# Editing a nanobody against a site-specific integrase

The target is a site-specific integrase from Gammaproteobacteria.

Target sequence, possibly a single domain: MALNHTRIINAKPREKAYKLADEKGLFLYVTPKGGTYWRMKYRFGGKEKLLALGVYPDVSLAKARDKRDESRKLLADGIDPGEYQSHEESRA

Starting nanobody, numbered sequentially rather than by an antibody scheme: QVQLQESGGGLVQAGGSLRLSCAVSGISVSFSIMYWYRQAPGKQRELVAIILDFGITEYADSAKGRFTISRDNTKNTVYLQMDNLKPEDTAVYYCNADSDGEDYWGQGTQVTVSS

Every structure and outcome here reflects how a prediction model sees the interface, and none comes from an experiment.

## Step 1: E58Q

Binder E58, in CDR2, rests against target T31 and K33, hydrogen bonding to T31 and the K33 backbone. Changing it to glutamine gives a much poorer predicted binder, and the starting design stays as the parent sequence. The variant cannot be placed reliably on the target. Since glutamine is similar in size, the site probably needs the carboxylate's charge or its paired acceptor oxygens.

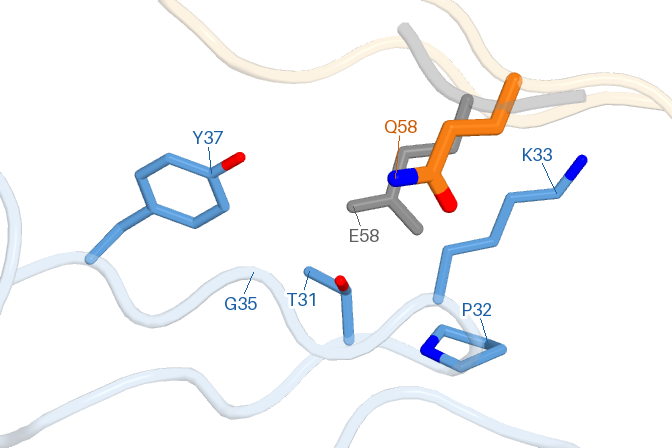
E58Q beside target T31 and K33, with the old side chain gray, the new one orange and target residues blue. Here and below, any dashes link polar atoms that lie close in one sampled model; a bond that most other predictions lack is treated as absent in the text.

## Step 2: D53E/D100K

Binder D53 in CDR2 touches target L50 and forms a salt bridge with R39, while D100 in CDR3 pairs with target K41 near the like-charged E48. Lengthening the first acid and reversing the second charge is predicted to weaken binding greatly. E53 hydrogen bonds to target Y29 but loses R39, K100 finds no stable partner, and binder F54 leaves target L51 and A52. Either lost salt bridge could be responsible.

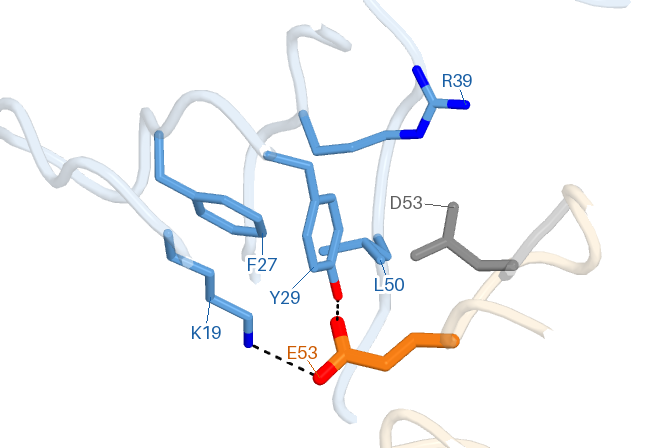
D53E among target Y29, R39 and L50.

## Step 3: L52P

Proline replaces binder L52, a CDR2 residue lying against target Y29, T31 and Y37. The edit is computed to be highly unfavorable. No dependable binding mode emerges, perhaps because proline both removes hydrophobic surface and constrains the backbone.

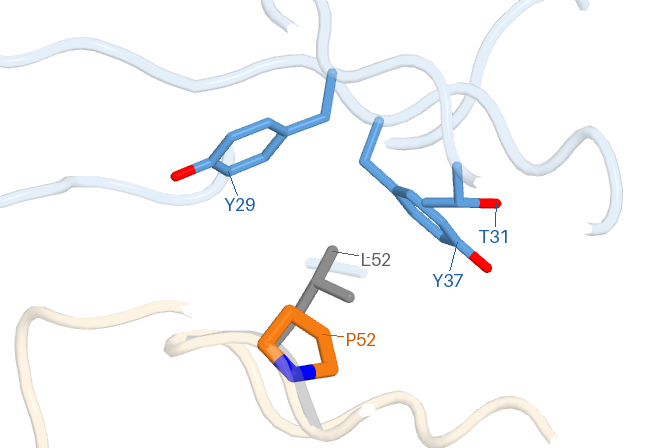
L52P overlaid on the parent's pose, near target Y29, T31 and Y37.

## Step 4: F54L/I56W/E58Q

In CDR2, binder F54 covers target R39, L50, L51 and A52, I56 touches target Y37, and E58 bonds to target T31 and the K33 backbone. Editing all three makes a far poorer predicted binder. Its placement is uncertain. E58Q already has that effect alone, so little can be inferred about the leucine or tryptophan.

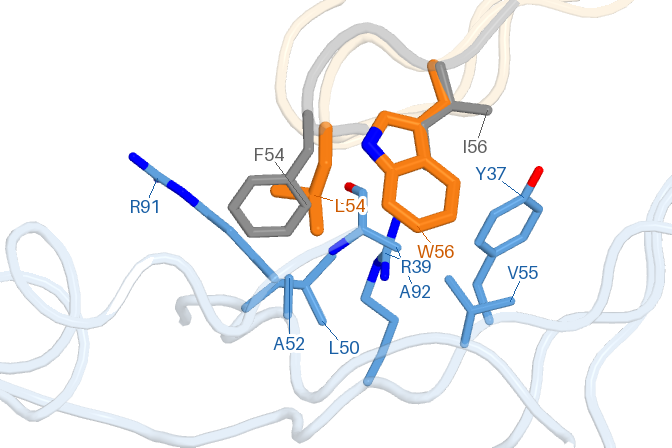
F54L/I56W overlaid on the parent's pose, near target Y37, R39, L50 and A52.

## Step 5: F31L/D103N

Binder F31 in CDR1 only grazes target E48 and K49, and D103 in CDR3 forms a salt bridge with target K16. Substituting leucine and asparagine is predicted to strengthen binding, and both edits enter the parent sequence. L31 settles against target L50, while N103 holds K16 through a hydrogen bond. The backbone of binder Y59 now bonds to target K33, and D100 pairs with target K19. Leucine may fit better than the ring, though neither edit is tested alone.

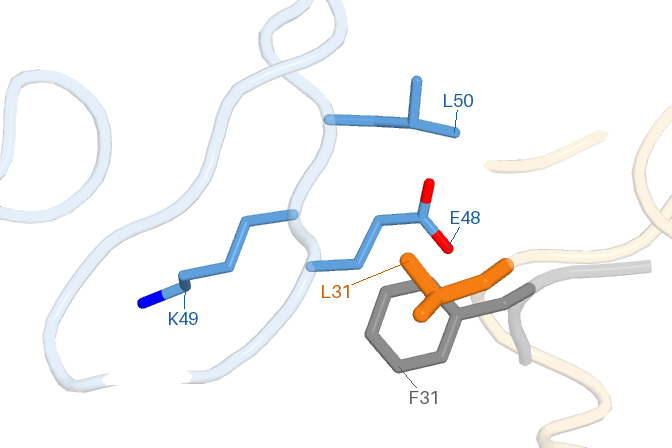
F31L beside target E48, K49 and L50.

## Step 6: I33G/I56D

Binder I33 in CDR1 leans on target Y29, as I56 does on target Y37. Exchanging them for glycine and aspartate is computed to be strongly unfavorable. G33 hardly reaches Y29, and binder D100 loses target K19, although D56 keeps its tyrosine contact and adds a salt bridge to target R39. That new pair apparently cannot offset the hydrophobic surface removed.

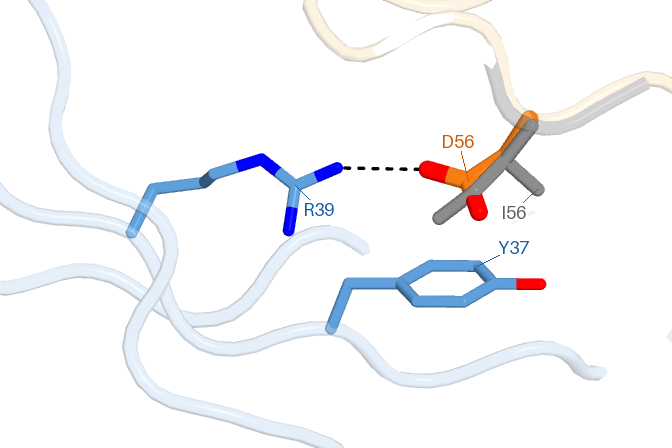
I56D beside target Y37 and R39.

## Step 7: I56N

Here binder I56, still against target Y37, becomes asparagine. The result is a poorer predicted binder than the parent sequence. N56 retains that contact and hydrogen bonds to target R39, and further bonds appear elsewhere. However, binder L52 leaves target Y29, and Y59 loses its backbone bond to target K33. In this setting, the rearrangement seems to cost more than the new bonds return.

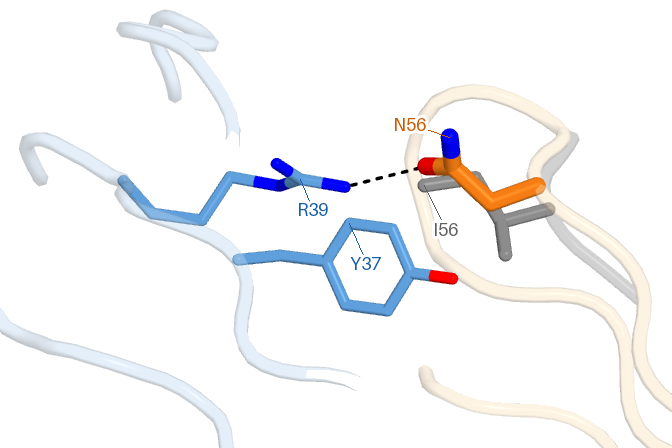
I56N with target Y37 and R39.

## Step 8: N103S

Binder N103, hydrogen bonded to target K16, is shortened to serine. This is computed to be favorable, so S103 joins the parent sequence. The K16 bond persists, binder L31 reaches target E48, I33 reaches target A17, and the binder's framework Y37 hydrogen bonds to target E15. A smaller polar side chain may let the surrounding surfaces sit closer.

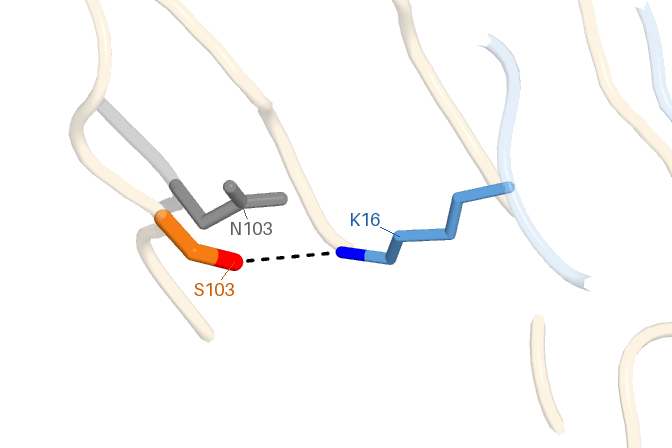
N103S next to target K16.

## Step 9: I33N/S103D

Asparagine replaces binder I33, which touches target A17 and Y29, and aspartate returns in place of S103, which bonds to target K16. Together they are predicted to weaken binding sharply. N33 hydrogen bonds to Y29 and D103 restores the salt bridge, but binder L52 loses target Y29 and T31, and binder Y37 loses its bond to target E15. The polar gains probably fail to repay the disturbed packing.

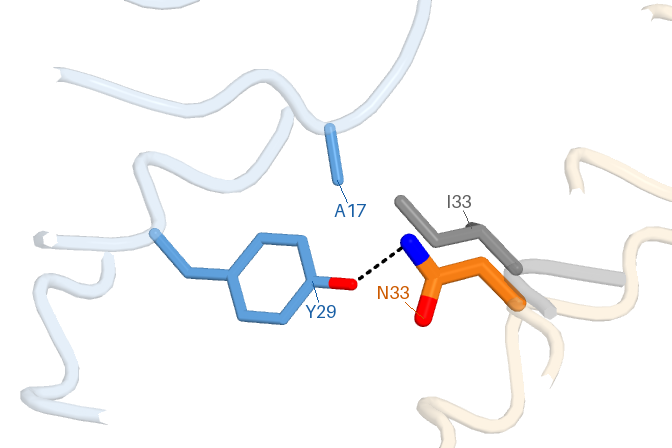
I33N beside target A17 and Y29.

## Step 10: L52I/E58V

Binder L52 contacts target Y29 and T31, and E58 bonds to target T31 and the K33 backbone. With beta-branched residues at both positions, the nanobody is a much poorer predicted binder. It has no well-defined position on the target. Valine cannot make glutamate's side-chain hydrogen bonds, which is a plausible cause, but isoleucine may contribute too.

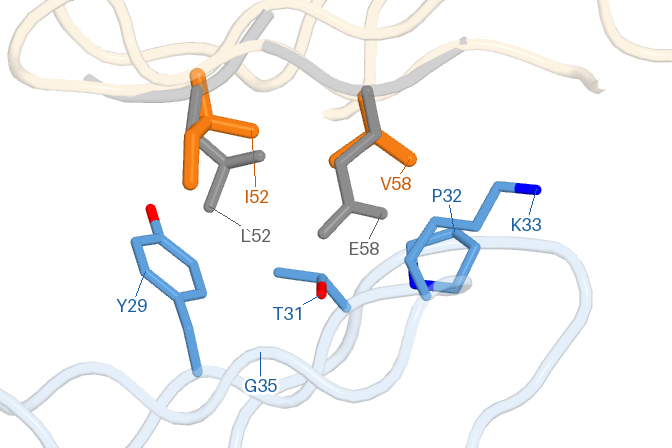
L52I/E58V overlaid on the parent's pose, near target Y29, T31 and K33.

## Step 11: I56N

Binder I56, resting on target Y37, again becomes asparagine, now with S103 present. The edit is predicted to weaken binding. N56 adds its hydrogen bond to target R39 and binder E58 gains bonds, but L31 leaves target E48 and binder Y37 leaves target K16. These distant changes suggest a shift in how the whole nanobody sits.

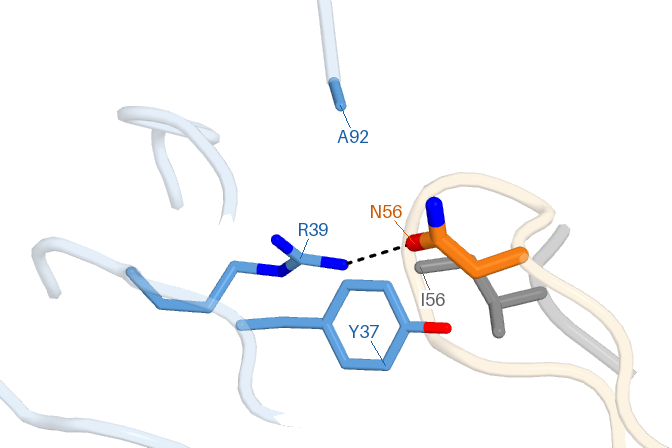
I56N near target Y37, R39 and A92.

## Step 12: D53E

In the parent sequence, binder D53 touches target Y29, R39 and L50, with a hydrogen bond to Y29 and a salt bridge to R39. Extending it by one methylene is computed to be very unfavorable. E53 keeps target Y29 and L50 but loses R39, as in step 2, and neighboring binder L52 comes off Y29. With charge unchanged, the likely explanation is that aspartate's shorter reach positions the carboxylate for R39.

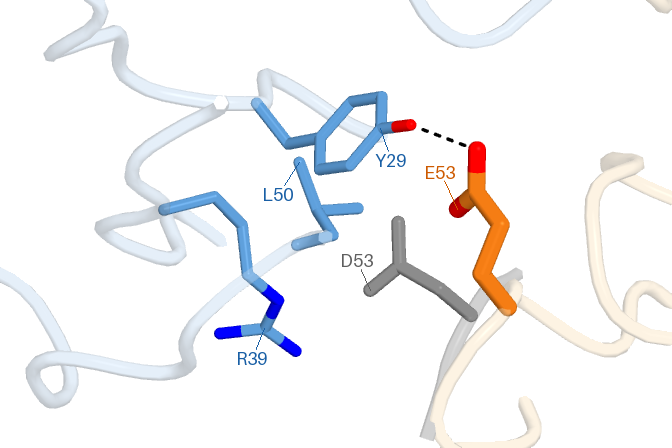
D53E with target Y29, R39 and L50.

## Step 13: V29F/I50L/I56N

Binder V29 in CDR1 has no lasting target contact, I50 in CDR2 just brushes target A17 and P32, and I56 lies on target Y37. The triple variant is a better predicted binder and becomes the parent sequence. Binder L50 sits against target P32, N56 adds the bond to target R39, and F29 still lacks a partner. Because I56N alone is unfavorable, one or both accompanying edits appear to make the difference, possibly through a closer fit at P32.

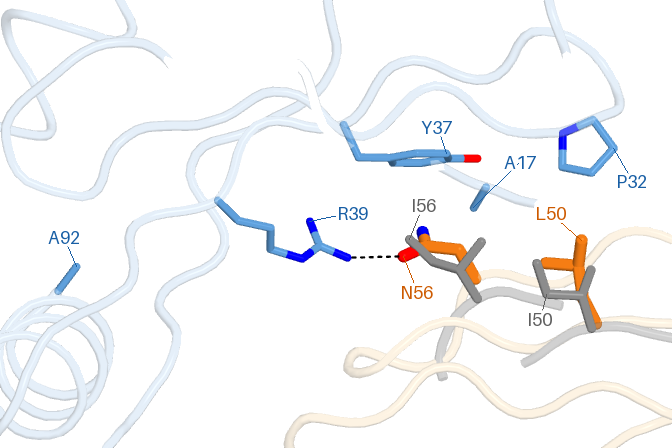
I50L/I56N among target A17, P32, Y37 and R39.

## Step 14: L52I/N56I

Binder L52 now rests on target T31 and Y37, while N56 touches target Y37 and bonds to R39. Isoleucine at both positions is predicted to weaken binding substantially. I52 trades its partners for target Y29, binder D53 loses its hold on that tyrosine, and I56 cannot bond to R39. Branching near the backbone at position 52 may displace D53, though the two edits' effects cannot be separated.

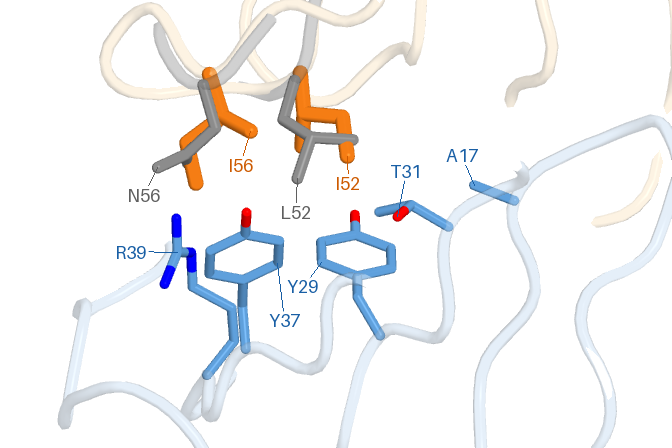
L52I/N56I among target Y29, T31, Y37 and R39.

## Step 15: I33Y/Y35Q/D53R

Binder I33 touches target Y29, Y35 lies along target K16 and bonds to the A17 backbone, and D53 engages target Y29, R39 and L50. Replacing all three is computed to be highly unfavorable. The modelled complex is too uncertain to yield contacts. Arginine would be expected to repel target R39, and the other edits could spoil nearby packing.

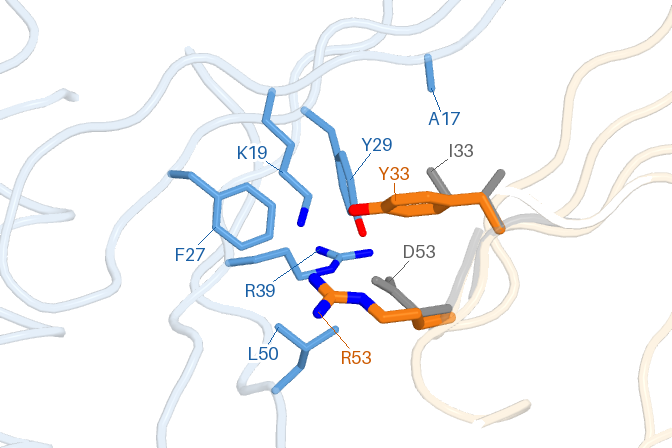
I33Y/D53R overlaid on the parent's pose, near target A17, Y29, R39 and L50.

## Step 16: I33D/L50I/L52F

These edits alter a hydrophobic group on the binder: I33 against target Y29, L50 against target P32, and L52 against target T31 and Y37. The variant is a far poorer predicted binder. No convincing arrangement is found for it. Burying an acid at position 33 or crowding position 52 with a ring could each explain this.

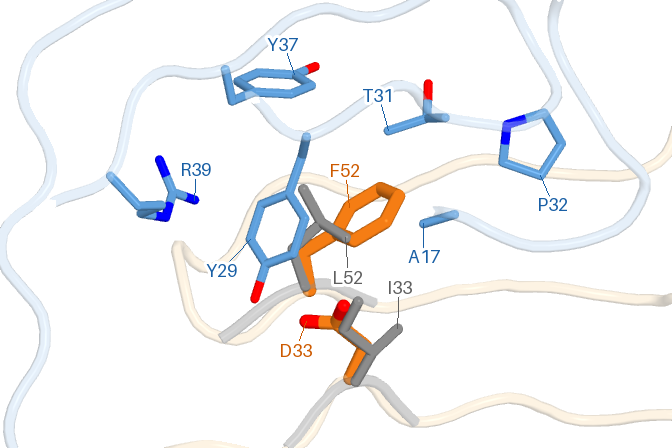
I33D/L52F overlaid on the parent's pose, near target Y29, T31 and Y37.

## Step 17: F29I/N56I

Isoleucine replaces both binder F29, which has no persistent target contact, and N56, which touches target Y37 and bonds to R39. The pair is predicted to weaken binding, so the parent sequence stands. I56 keeps the tyrosine contact without the R39 bond, I29 finds no partner, and binder Y59 regains its backbone bond to target K33. Asparagine may be useful alongside binder L50, or F29 may help in a way the contacts do not show.

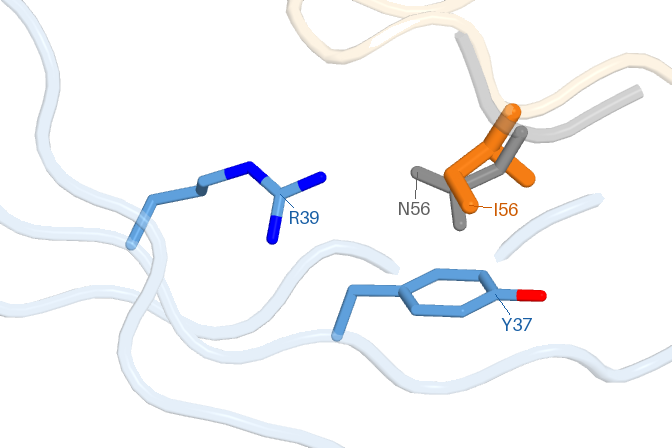
N56I beside target Y37 and R39.

## The resulting design

The best design comes from step 13 and carries V29F/F31L/I50L/I56N/D103S. It is a much better predicted binder than the start, and its interface is modelled with confidence.

Final sequence: QVQLQESGGGLVQAGGSLRLSCAVSGISFSLSIMYWYRQAPGKQRELVALILDFGNTEYADSAKGRFTISRDNTKNTVYLQMDNLKPEDTAVYYCNADSDGESYWGQGTQVTVSS

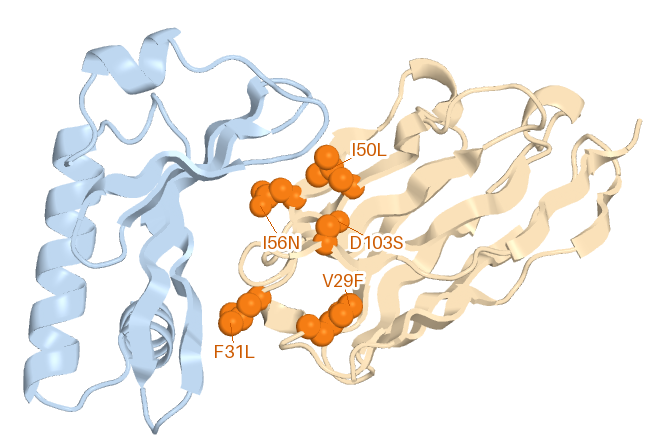
The final complex, with the target pale blue, the binder pale orange and side chains that differ from the start as orange spheres.

## What this target wants from a binder

The predictions favor a precisely fitted CDR2, with the clearest evidence coming from single edits at binder positions 52, 53 and 58. They prefer leucine at 52 against target T31 and Y37, a short acid at 53 for target R39, and glutamate at 58 for target T31 and the K33 backbone. Binder F54 covers target R39 and L50 through A52, I33 meets target Y29, Y35 meets target K16 and A17, and D100 pairs with target K41. These look worth keeping, although they are edited only in combinations.

Around this core, the predictions favor a small, neutral hydrogen-bonding residue at binder position 103, facing target K16. Leucines at 31 and 50, against target L50 and P32 respectively, belong to favorable combinations. Asparagine at 56 appears in a better predicted binder only together with V29F/I50L.

The models argue against proline at binder position 52, against seemingly conservative swaps such as D53E and E58Q, and more tentatively against glycine or polar residues at 33. An added hydrogen bond or salt bridge is no assurance of stronger predicted binding when existing packing is lost along the way.